# Fitting an antibody Fv to muconolactone Delta-isomerase

A surface that mixes charged side chains with aromatic rings poses a double problem. A binder must supply polar partners for the charges it takes out of water, while fitting nonpolar groups closely against the rings. The largely helical site considered here, on muconolactone Delta-isomerase from Actinomycetes, is such a surface.

Target sequence: MARFAVRMEVDLPADMDPDAKADLLAREKAWSQQWQRSGEWVSIWRCVGEYANLSIFEVRDNEQLHEILWGLPLFPYMTMQVTPLATHPSDIHA

Starting Fv: VH: EVQLVESGGGLVQPGGSLRLSCAASGFTSSYGDSTWVRQAPGKGLEWIGYINGVDGKTYYASWAKSRSTISRDTSKNTVYLQMGSLRAEDMAVYYCARDTSELPYVPYAWGQGTTVTVSS VL: AIRMTQSPSSFSASTGDRVTITCQASESASIGLSWYQQKPGKAPKLLIYYIDNLLSGVPSRFSGSGSGTDFTLTISSLQPEDFATYYCAQLYIYPSPQWVFGGGTKVEIK

Backbone model:
């Protein structure tokens, strides 16, 4: 298993049709929630004051992370920063 | 009540083409994703292609890609399938199906299908 | 290529029997599994979405379970109207949208 932190910042067009936007957001939510239920999308947090989230993933490999991120309906409107994570020696739960 | 109605089936000759329509009614939004699926007599369900309801991008099964076109007319809430170079193995019932924003990624609504017969 | 292997392909059963149908996906990169019922001459009808959510109006004798690549549809006590063909299906989004159906399971009257 490989662990990653991913920061996703969203910038939607101001003139997007409201019904198209609602459909995209509904699909984005469903996609994320399925991967959360299956365990690969471990946690998702609102970045305070920003239209962005910080998420933790535990996936099989880089390819699986790419599949999850690429499949997001909002992917074309996102800027992402991917940070690979390792076990830290100060972690009392390791 | 959501409804899909396929039309345009019938008898075609080998090497000919078909153009099927899928008219939708009762949906709260025209942005649902649509798929075409076929079923040969006594066989299982076979995916043909997919059209994204928001951006209109189309995707096809590898066997269908070279001879199929899916399109839409959002003003009529209608999706189309055009397929050329028809052969006997293309004889099937053709279904359209659509998801909704309330149940994404799962085709909830299915039409009753339209039958395409390919003769000599 | 992504495949859904559904088993058994057919079987005979009696009213009241507990029926179990399985579906195995070759890959787990999917949005979640759905189950459809199809009667002769009719379109498929959705029973279960996102693995285990029963669609409103579907009898409670139907249930879904599973995770990863292994999924199950169960009918707790088969009724006369349940003799039909059942399909599992998943949508794979990456690298591009692809619907994948199982081969179907025909449930026949014994």
């Amino acid at each position: 298993m490989a662990r990653f932190a991913v920061r996703m910042e969203v910038d939607l067009p101001a003139d997007m049709d409201p019904d198209a936007k609602a459909d995209l957001l509904a699909r984005e939510k469903a996609w994320s929630q399925q991967w959360q239920r299956s365990g690969e999308w471990v946690s998702i947090w609102r970045c305070v004051g920003e239209y962005a989230n910080l998420s933790i993933f535990e996936v099989r490999d880089n390819e699986q992370l790419h599949e999850i991120l690429w499949g997001l309906p909002l992917f074309p409107y996102m800027t992402m920063q991917v940070t690979p994570l390792a076990t830290h020696p100060s972690d009392i739960h390791a | 009540e959501v409804q899909l109605v396929e039309s345009g089936g019938g008898l075609v000759q080998p090497g000919g083409s078909l153009r099927l329509s899928c008219a939708a009614s009762g949906f709260t939004s025209s942005y649902g994703d649509s798929t075409w699926v076929r079923q040969a007599p006594g066989k299982g369900l076979e995916w043909i292609g997919y059209i994204n309801g928001v951006d209109g991008k189309t995707y096809y099964a590898s066997w269908a890609k070279s001879r199929s076109t899916i399109s839409r007319d959002t003003s009529k809430n209608t999706v189309y399938l055009q397929m050329g170079s028809l052969r006997a193995e293309d004889m099937a019932v053709y279904y359209c199906a659509r998801d909704t924003s309330e149940l994404p990624y799962v085709p909830y609504a299915w039409g009753q299908g339209t039958t395409v017969t390919v003769s000599s | 290529a992504i495949r859904m292997t559904q088993s058994p392909s057919s079987f005979s059963a009696s009213t009241g029997d507990r029926v179990t149908i399985t579906c195995q996906a070759s890959e787990s990169a999917s949005i979640g599994l759905s189950w459809y019922q199809q009667k002769p001459g009719k379109a498929p009808k959705l029973l279960i979405y996102y693995i285990d959510n029963l669609l409103s109006g579907v009898p409670s004798r139907f249930s879904g379970s599973g995770s990863g690549t292994d999924f199950t549809l169960t009918i707790s006590s088969l009724q006369p109207e349940d003799f039909a063909t059942y399909y599992c299906a998943q949508l794979y989004i990456y690298p591009s949208p692809q619907w994948v159906f199982g081969g179907g399971t025909k449930v026949e009257i014994k």

All structures and binding changes described here are computational predictions, not laboratory measurements. Numbering runs sequentially along each chain. Antibody residues carry the label VH or VL, and unlabelled residues belong to the target.

In the starting model, VH Asp33 and VH Asp99 form salt bridges with Arg27, while VH Tyr31 lies along the stretch from Asp17 to Asp23. VH Tyr105, VL Ile31 and VL Ile93 gather around Trp31, and VL Tyr94 reaches His66, Glu67 and Trp70. Each variant is built from and compared with the incumbent, the best design so far.

## 1. VH position 99 and VL position 94

The first variant swaps VH aspartate 99 to glutamate and VL tyrosine 94 to lysine, and the modelled interface deteriorates sharply. In the incumbent, the aspartate in CDR-H3 pairs with Arg27, and the tyrosine in CDR-L3 rests against His66, Glu67 and Trp70. The variant cannot be placed reliably on the target. Glutamate may carry its charge too far, or lysine may be a poor substitute for a broad ring, but the effects cannot be separated.

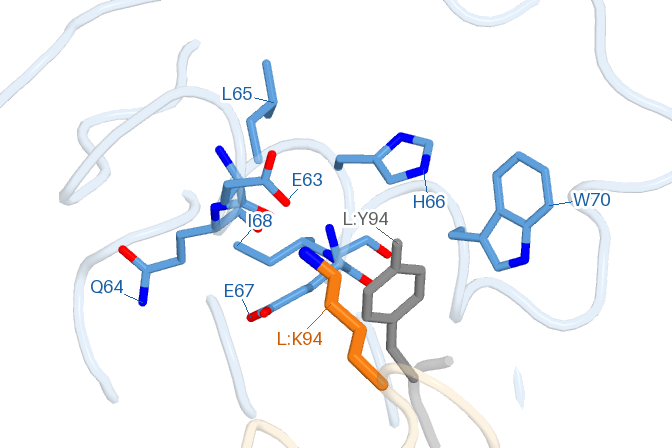
VL tyrosine 94 to lysine is overlaid on the earlier pose near His66, Glu67 and Trp70, with the old side chain gray, the new one orange and target residues blue. Only one of the repeated predictions is pictured each time, with dashes for its possible hydrogen bonds; the text counts only contacts that most of the models share.

## 2. VL position 93

Swapping VL isoleucine 93 to valine leaves the modelled interface essentially unchanged. Both branched side chains touch Trp31 from CDR-L3, so the extra carbon of isoleucine appears to add little. The incumbent stays.

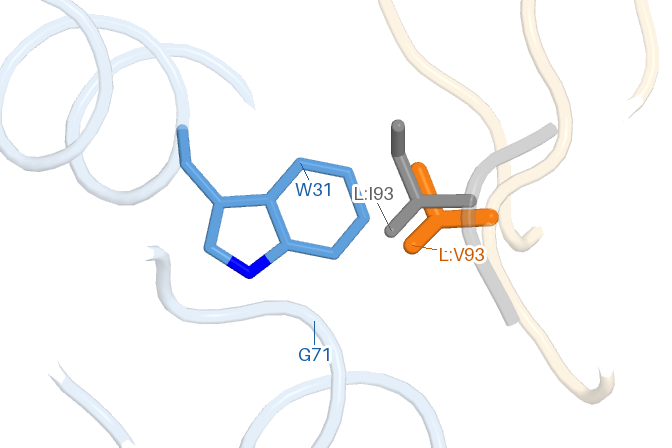
VL isoleucine 93 to valine is shown with Trp31 and Gly71.

## 3. VH position 33 and VL position 93

When VH aspartate 33 to glycine accompanies VL isoleucine 93 to valine, the modelled interface deteriorates. The valine still meets Trp31, but the glycine in CDR-H1 only grazes Arg27, with which aspartate forms a salt bridge. VH Tyr105 also loses its contact with Ala30 and its hydrogen bond to the Arg27 backbone. Since the valine alone is neutral, removal of the aspartate is the likely cause.

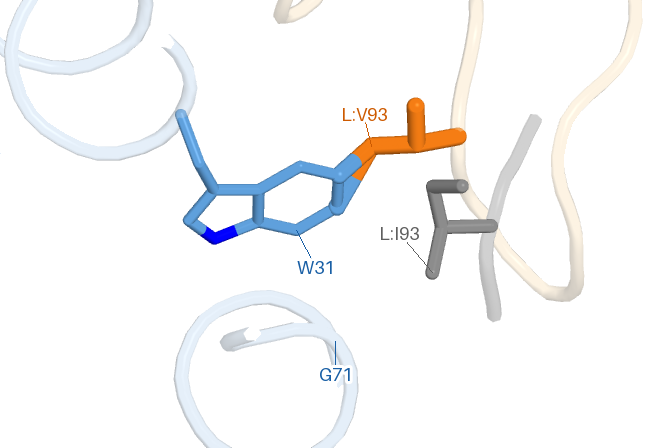
VL isoleucine 93 to valine appears beside Trp31 and Gly71.

## 4. VH position 105

With VH tyrosine 105 to leucine, the modelled interface deteriorates severely. This CDR-H3 tyrosine lies against Arg27, Ala30 and Trp31 and hydrogen-bonds to the Arg27 backbone. Leucine is nonpolar but has neither ring nor hydroxyl, and the variant finds no dependable binding position. Hydrophobicity alone seems insufficient here.

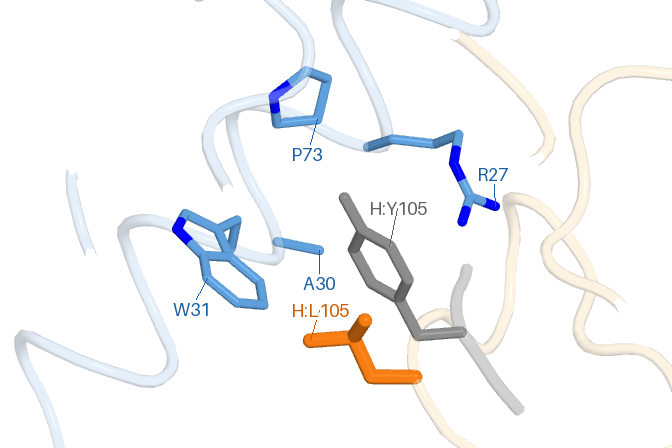
VH tyrosine 105 to leucine is shown among Arg27, Ala30, Trp31 and Pro73.

## 5. VH position 105

The swap of VH tyrosine 105 to aspartate makes the modelled interface deteriorate greatly. No trustworthy pose emerges. A short carboxylate probably cannot cover Ala30 and Trp31 as the ring does, and it is costly to remove from water, even with Arg27 nearby.

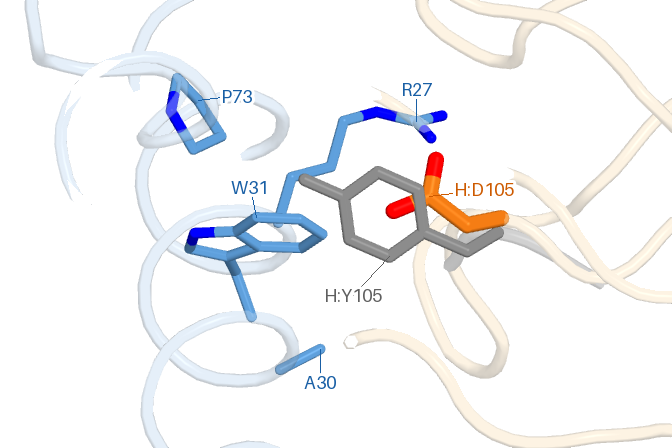
VH tyrosine 105 to aspartate is superimposed on the earlier pose, with Arg27, Ala30, Trp31 and Pro73.

## 6. VH positions 33 and 105

This variant combines VH aspartate 33 to asparagine with VH tyrosine 105 to arginine. The modelled interface deteriorates steeply, leaving the antibody's placement uncertain. One swap neutralizes a salt-bridge partner of Arg27, and the other replaces the ring beside it with a positive charge. Either could make Arg27 harder to accommodate.

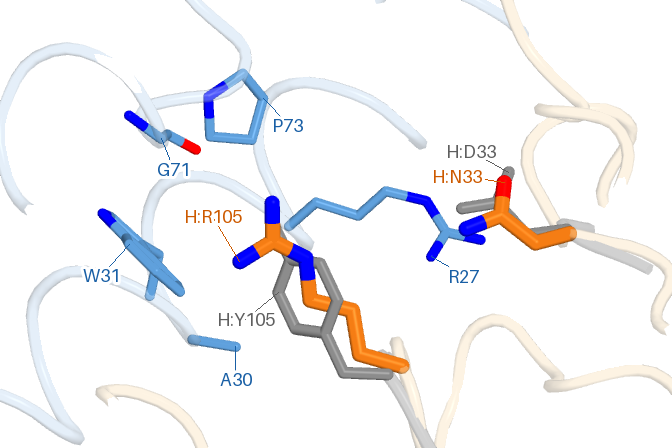
VH tyrosine 105 to arginine and VH aspartate 33 to asparagine are overlaid on the earlier pose near Arg27, Ala30 and Trp31.

## 7. VH position 105

After VH tyrosine 105 to threonine, the modelled interface deteriorates. Threonine keeps a hydroxyl but is apparently too short to use it, making no lasting contact with the target. VH Val54 and VH Ser101 also let go of Asp23, and VH Pro104 leaves Ala26, which suggests that the tyrosine helps seat other residues.

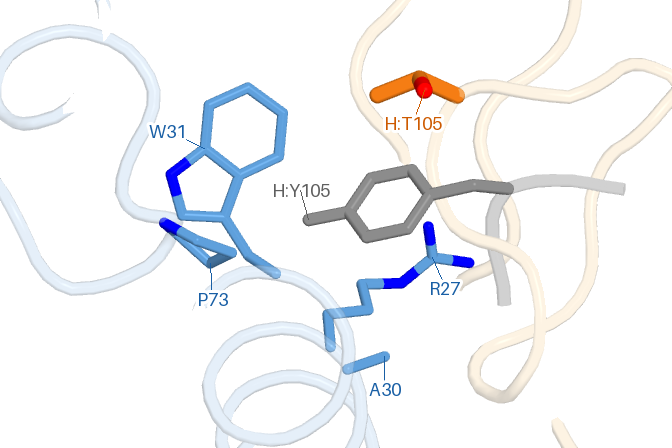
VH tyrosine 105 to threonine is drawn with Arg27, Ala30, Trp31 and Pro73.

## 8. VH positions 31 and 105

VH tyrosine 31 to phenylalanine is paired with VH tyrosine 105 to aspartate, and the modelled interface deteriorates sharply, with no reliable pose. Phenylalanine in CDR-H1 lacks the hydroxyl needed for the hydrogen bond to Asp17. However, the aspartate swap is very damaging by itself, so the result says little about that hydroxyl.

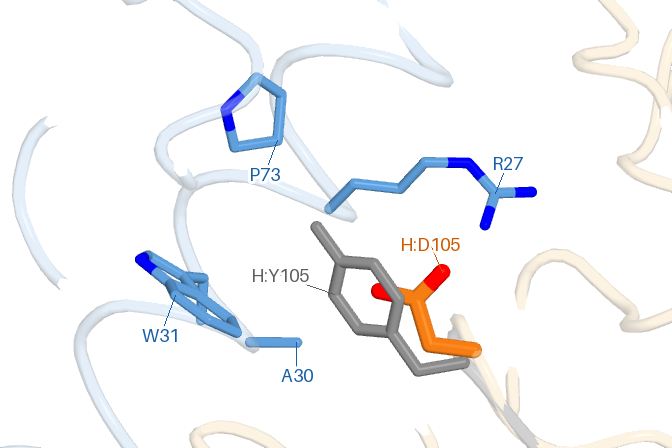
VH tyrosine 105 to aspartate is set on the earlier pose beside Arg27, Ala30, Trp31 and Pro73.

## 9. VH position 104

On swapping VH proline 104 to arginine, the modelled interface deteriorates severely. The proline fits against Ala26, Arg27 and Ala30, whereas the variant has no well-defined placement. Arginine plausibly loosens CDR-H3 while bringing bulk and a like charge close to Arg27. The starting design remains the incumbent.

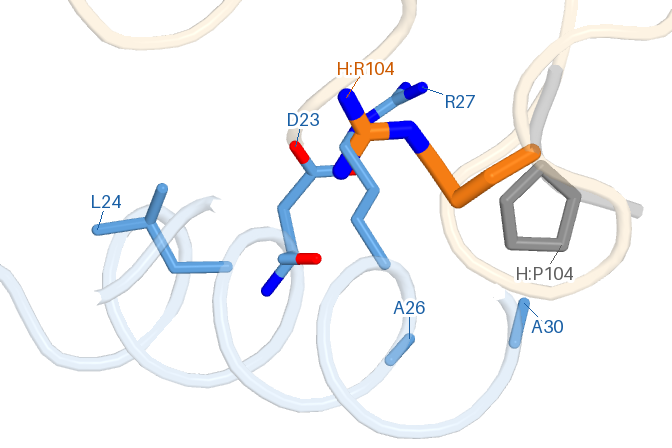
VH proline 104 to arginine is overlaid on the earlier pose near Asp23, Ala26, Arg27 and Ala30.

## 10. VL position 97

With VL proline 97 to leucine, the modelled interface improves. Neither residue makes lasting contact with the target, so the effect appears indirect, perhaps through a less constrained CDR-L3 backbone. VH Tyr105 now touches Gly71 and hydrogen-bonds to its backbone, and VH Ser29 replaces VH Ser101 as a hydrogen-bond partner of Asp23. Although VH Asp33 loses its salt bridge and VH Val54 leaves Asp23, the balance is favorable, and this variant becomes the incumbent.

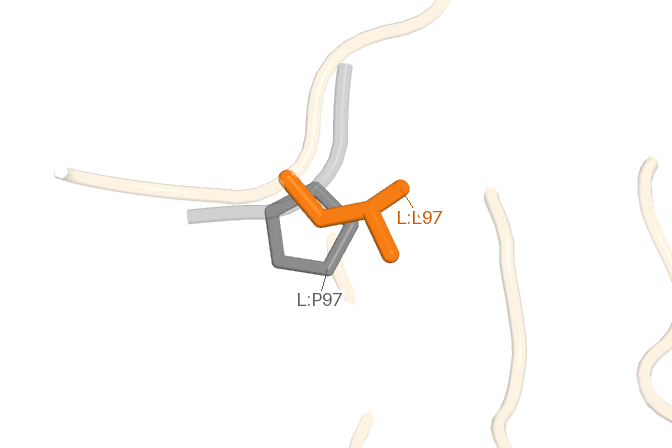
VL proline 97 to leucine is shown with the old binder laid onto the new pose and no target residue near enough to draw.

## 11. VL positions 29 and 96

The swaps are VL alanine 29 to valine and VL serine 96 to aspartate, and the modelled interface improves. The alanine in CDR-L1 only brushes Glu67, and neither new residue touches the target consistently. Elsewhere, VL Ile31 gains contact with Trp35 and VL Ile93 with Trp31, while VL Ser30 loses a backbone hydrogen bond to Glu67. The loops may settle better against the tryptophans, though neither swap can be credited alone. Both are carried forward.

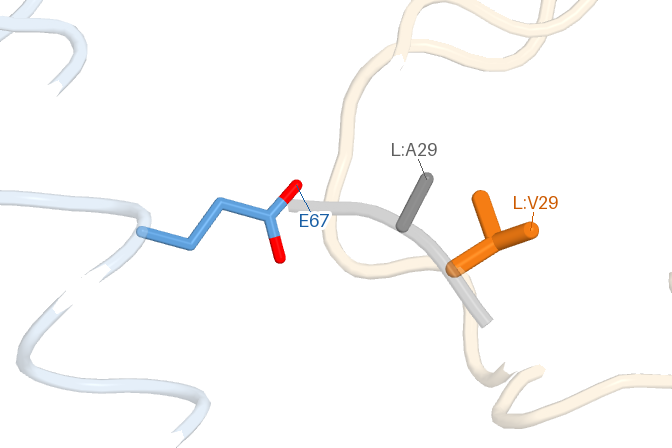
VL alanine 29 to valine is shown with Glu67.

## 12. VH position 31

Changing VH tyrosine 31 to asparagine causes the modelled interface to deteriorate. The shorter side chain still meets Ala20 and Asp23, but loses Asp19 and the hydrogen bond to Asp17. VH Ser29 also gives up its bond to Asp23. The return of the VH Asp33 salt bridge does not compensate, suggesting that tyrosine's reach matters here.

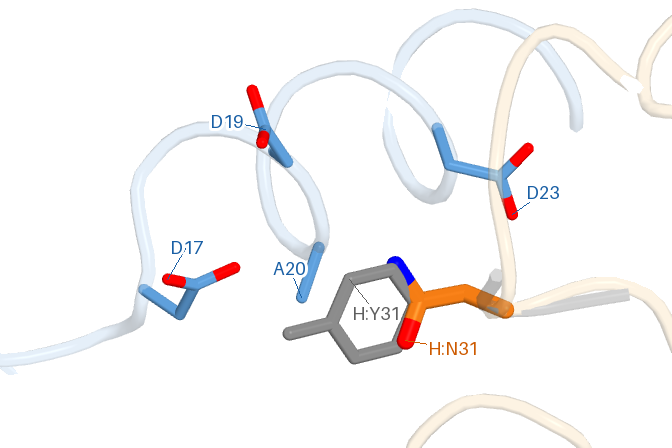
VH tyrosine 31 to asparagine appears with Asp17, Asp19, Ala20 and Asp23.

## 13. VL position 93

Following VL isoleucine 93 to phenylalanine, the modelled interface improves. In the incumbent, isoleucine touches Trp31, Trp70 and Gly71. Phenylalanine keeps these contacts and adds Glu67, which also replaces Trp70 as its backbone hydrogen-bond partner. The larger ring probably fills the space between the tryptophans more fully. In addition, VH Asp33 regains its salt bridge with Arg27, VH Val54 meets Leu24 and VH Tyr105 reaches Pro73. This variant is the new incumbent.

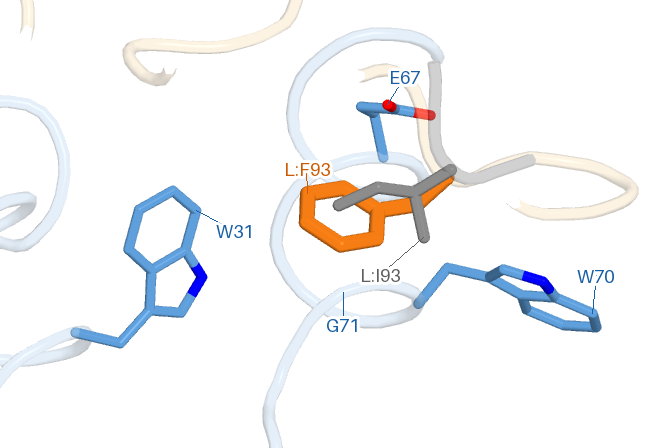
VL isoleucine 93 to phenylalanine is shown among Trp31, Glu67, Trp70 and Gly71.

## 14. VH position 32 and VL position 29

This variant joins VH glycine 32 to tyrosine with the reversion of VL valine 29 to alanine. The modelled interface deteriorates greatly. VH position 32 only grazes Arg27 before and after, and the alanine lacks the valine's faint contacts with Trp35, Gln64 and Glu67. VH Tyr105 loses Pro73, and VL Phe93 no longer rests against Glu67. These modest changes do not explain so large an effect, although either swap might distort its loop.

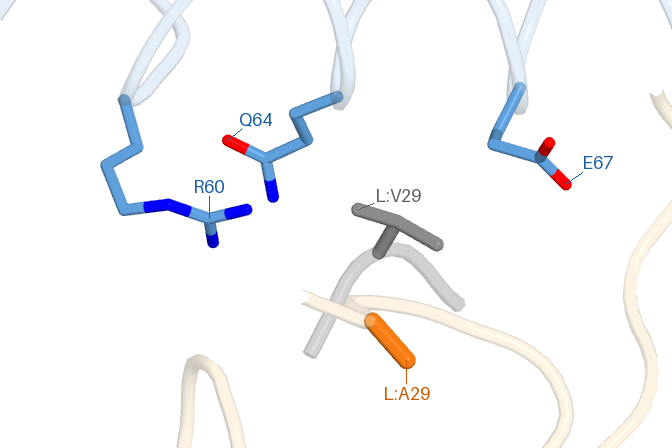
VL valine 29 to alanine is drawn with Arg60, Gln64 and Glu67.

## 15. VL positions 32 and 93

With VL glycine 32 to asparagine and VL phenylalanine 93 to lysine, the modelled interface deteriorates. VL position 32 has no persistent target contact in either form. The lysine touches Gly71 and makes a backbone hydrogen bond with Trp70, but loses the ring's packing against Trp31, Glu67 and Trp70. The VH Asp33 salt bridge also goes, VH Tyr105 leaves Pro73 and VL Ile31 leaves Trp31. Loss of the ring is a plausible cause, but the asparagine may contribute.

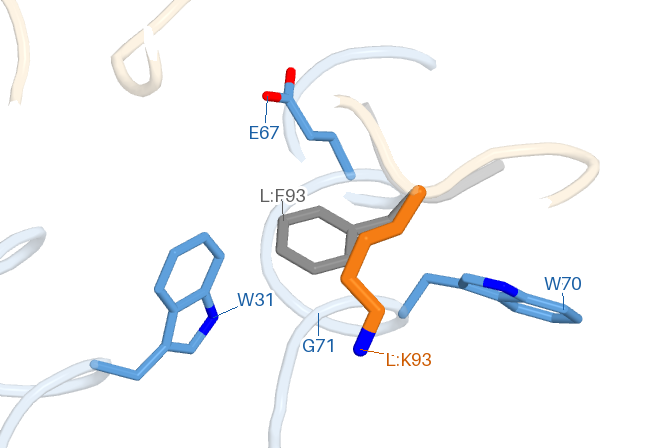
VL phenylalanine 93 to lysine appears among Trp31, Glu67, Trp70 and Gly71.

## 16. VL position 30

VL serine 30 to threonine leaves the modelled interface about level. Serine barely reaches Trp35, whereas threonine, with its added methyl group, sits against Trp35 and Glu67. Meanwhile VH Val54 loses Leu24. A closer local fit need not benefit the whole interface, and the swap is not kept.

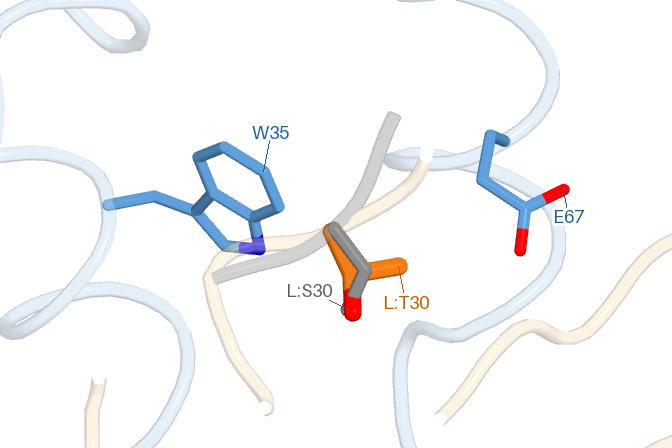
VL serine 30 to threonine is shown beside Trp35 and Glu67.

## 17. VH positions 104 and 105

When VH proline 104 to leucine is combined with VH tyrosine 105 to glutamine, the modelled interface deteriorates steeply. In the incumbent, the proline covers Arg27, Ala30 and Trp31, while the tyrosine touches Trp31 and Pro73 and hydrogen-bonds to the Gly71 backbone. The variant yields no credible pose, perhaps because flexible side chains cannot reproduce the shape of these adjacent rings.

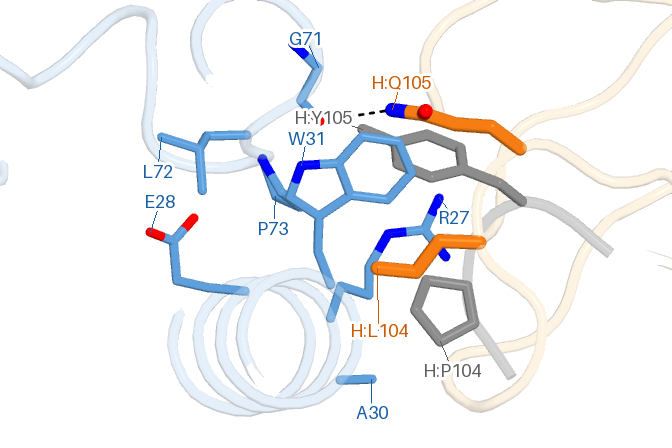
VH proline 104 to leucine and VH tyrosine 105 to glutamine are drawn with Arg27, Ala30, Trp31, Gly71 and Pro73.

## 18. VH position 105

On swapping VH tyrosine 105 to methionine, the modelled interface deteriorates sharply. Methionine still touches Trp31, but the Pro73 contact and the hydrogen bond to Gly71 disappear, and VH Val54 parts from Leu24. A flexible nonpolar chain seems to do only part of tyrosine's job.

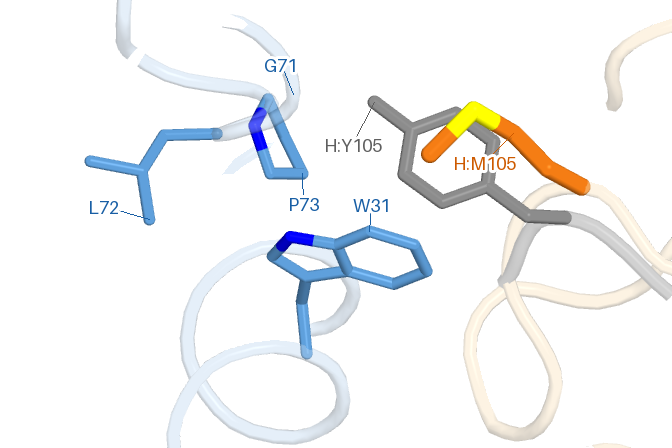
VH tyrosine 105 to methionine is shown with Trp31, Gly71, Leu72 and Pro73.

## The resulting design

The best design is variant 13: VH: EVQLVESGGGLVQPGGSLRLSCAASGFTSSYGDSTWVRQAPGKGLEWIGYINGVDGKTYYASWAKSRSTISRDTSKNTVYLQMGSLRAEDMAVYYCARDTSELPYVPYAWGQGTTVTVSS VL: AIRMTQSPSSFSASTGDRVTITCQASESVSIGLSWYQQKPGKAPKLLIYYIDNLLSGVPSRFSGSGSGTDFTLTISSLQPEDFATYYCAQLYFYPDLQWVFGGGTKVEIK

Its modelled interface is confidently predicted and greatly improved over the start. VH is unchanged, while VL carries alanine 29 to valine, isoleucine 93 to phenylalanine, serine 96 to aspartate and proline 97 to leucine.

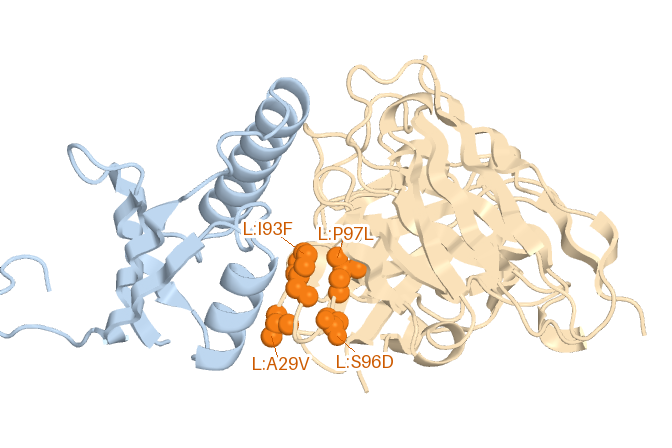
The final complex has the target in pale blue and the binder in pale orange, with side chains that differ from the start as orange spheres.

## What this target wants from a binder

The predictions favor rings and nonpolar side chains around Trp31, supplied by VH Pro104, VH Tyr105, VL Ile31, VL Tyr50 and VL Phe93. Phenylalanine is preferred to isoleucine at VL 93, where it joins VL Tyr94 against Trp70. On the charged part of the site, the favored arrangement has VH Asp33 and VH Asp99 facing Arg27, although the former's salt bridge comes and goes, and VH Tyr31 reaching Asp17. Supporting positions matter too: the models favor leucine at VL 97, and valine at VL 29 together with aspartate at VL 96, despite little direct contact.

The clearest thing to avoid is replacing VH Tyr105, where no tested alternative, nonpolar, polar or charged, matches a ring bearing a hydroxyl. The predictions also disfavor arginine at VH 104, asparagine at VH 31 and probably glycine at VH 33. Lysine at VL 93 or VL 94, glutamate at VH 99 and tyrosine at VH 32 deserve caution, though the evidence against them comes only from paired swaps.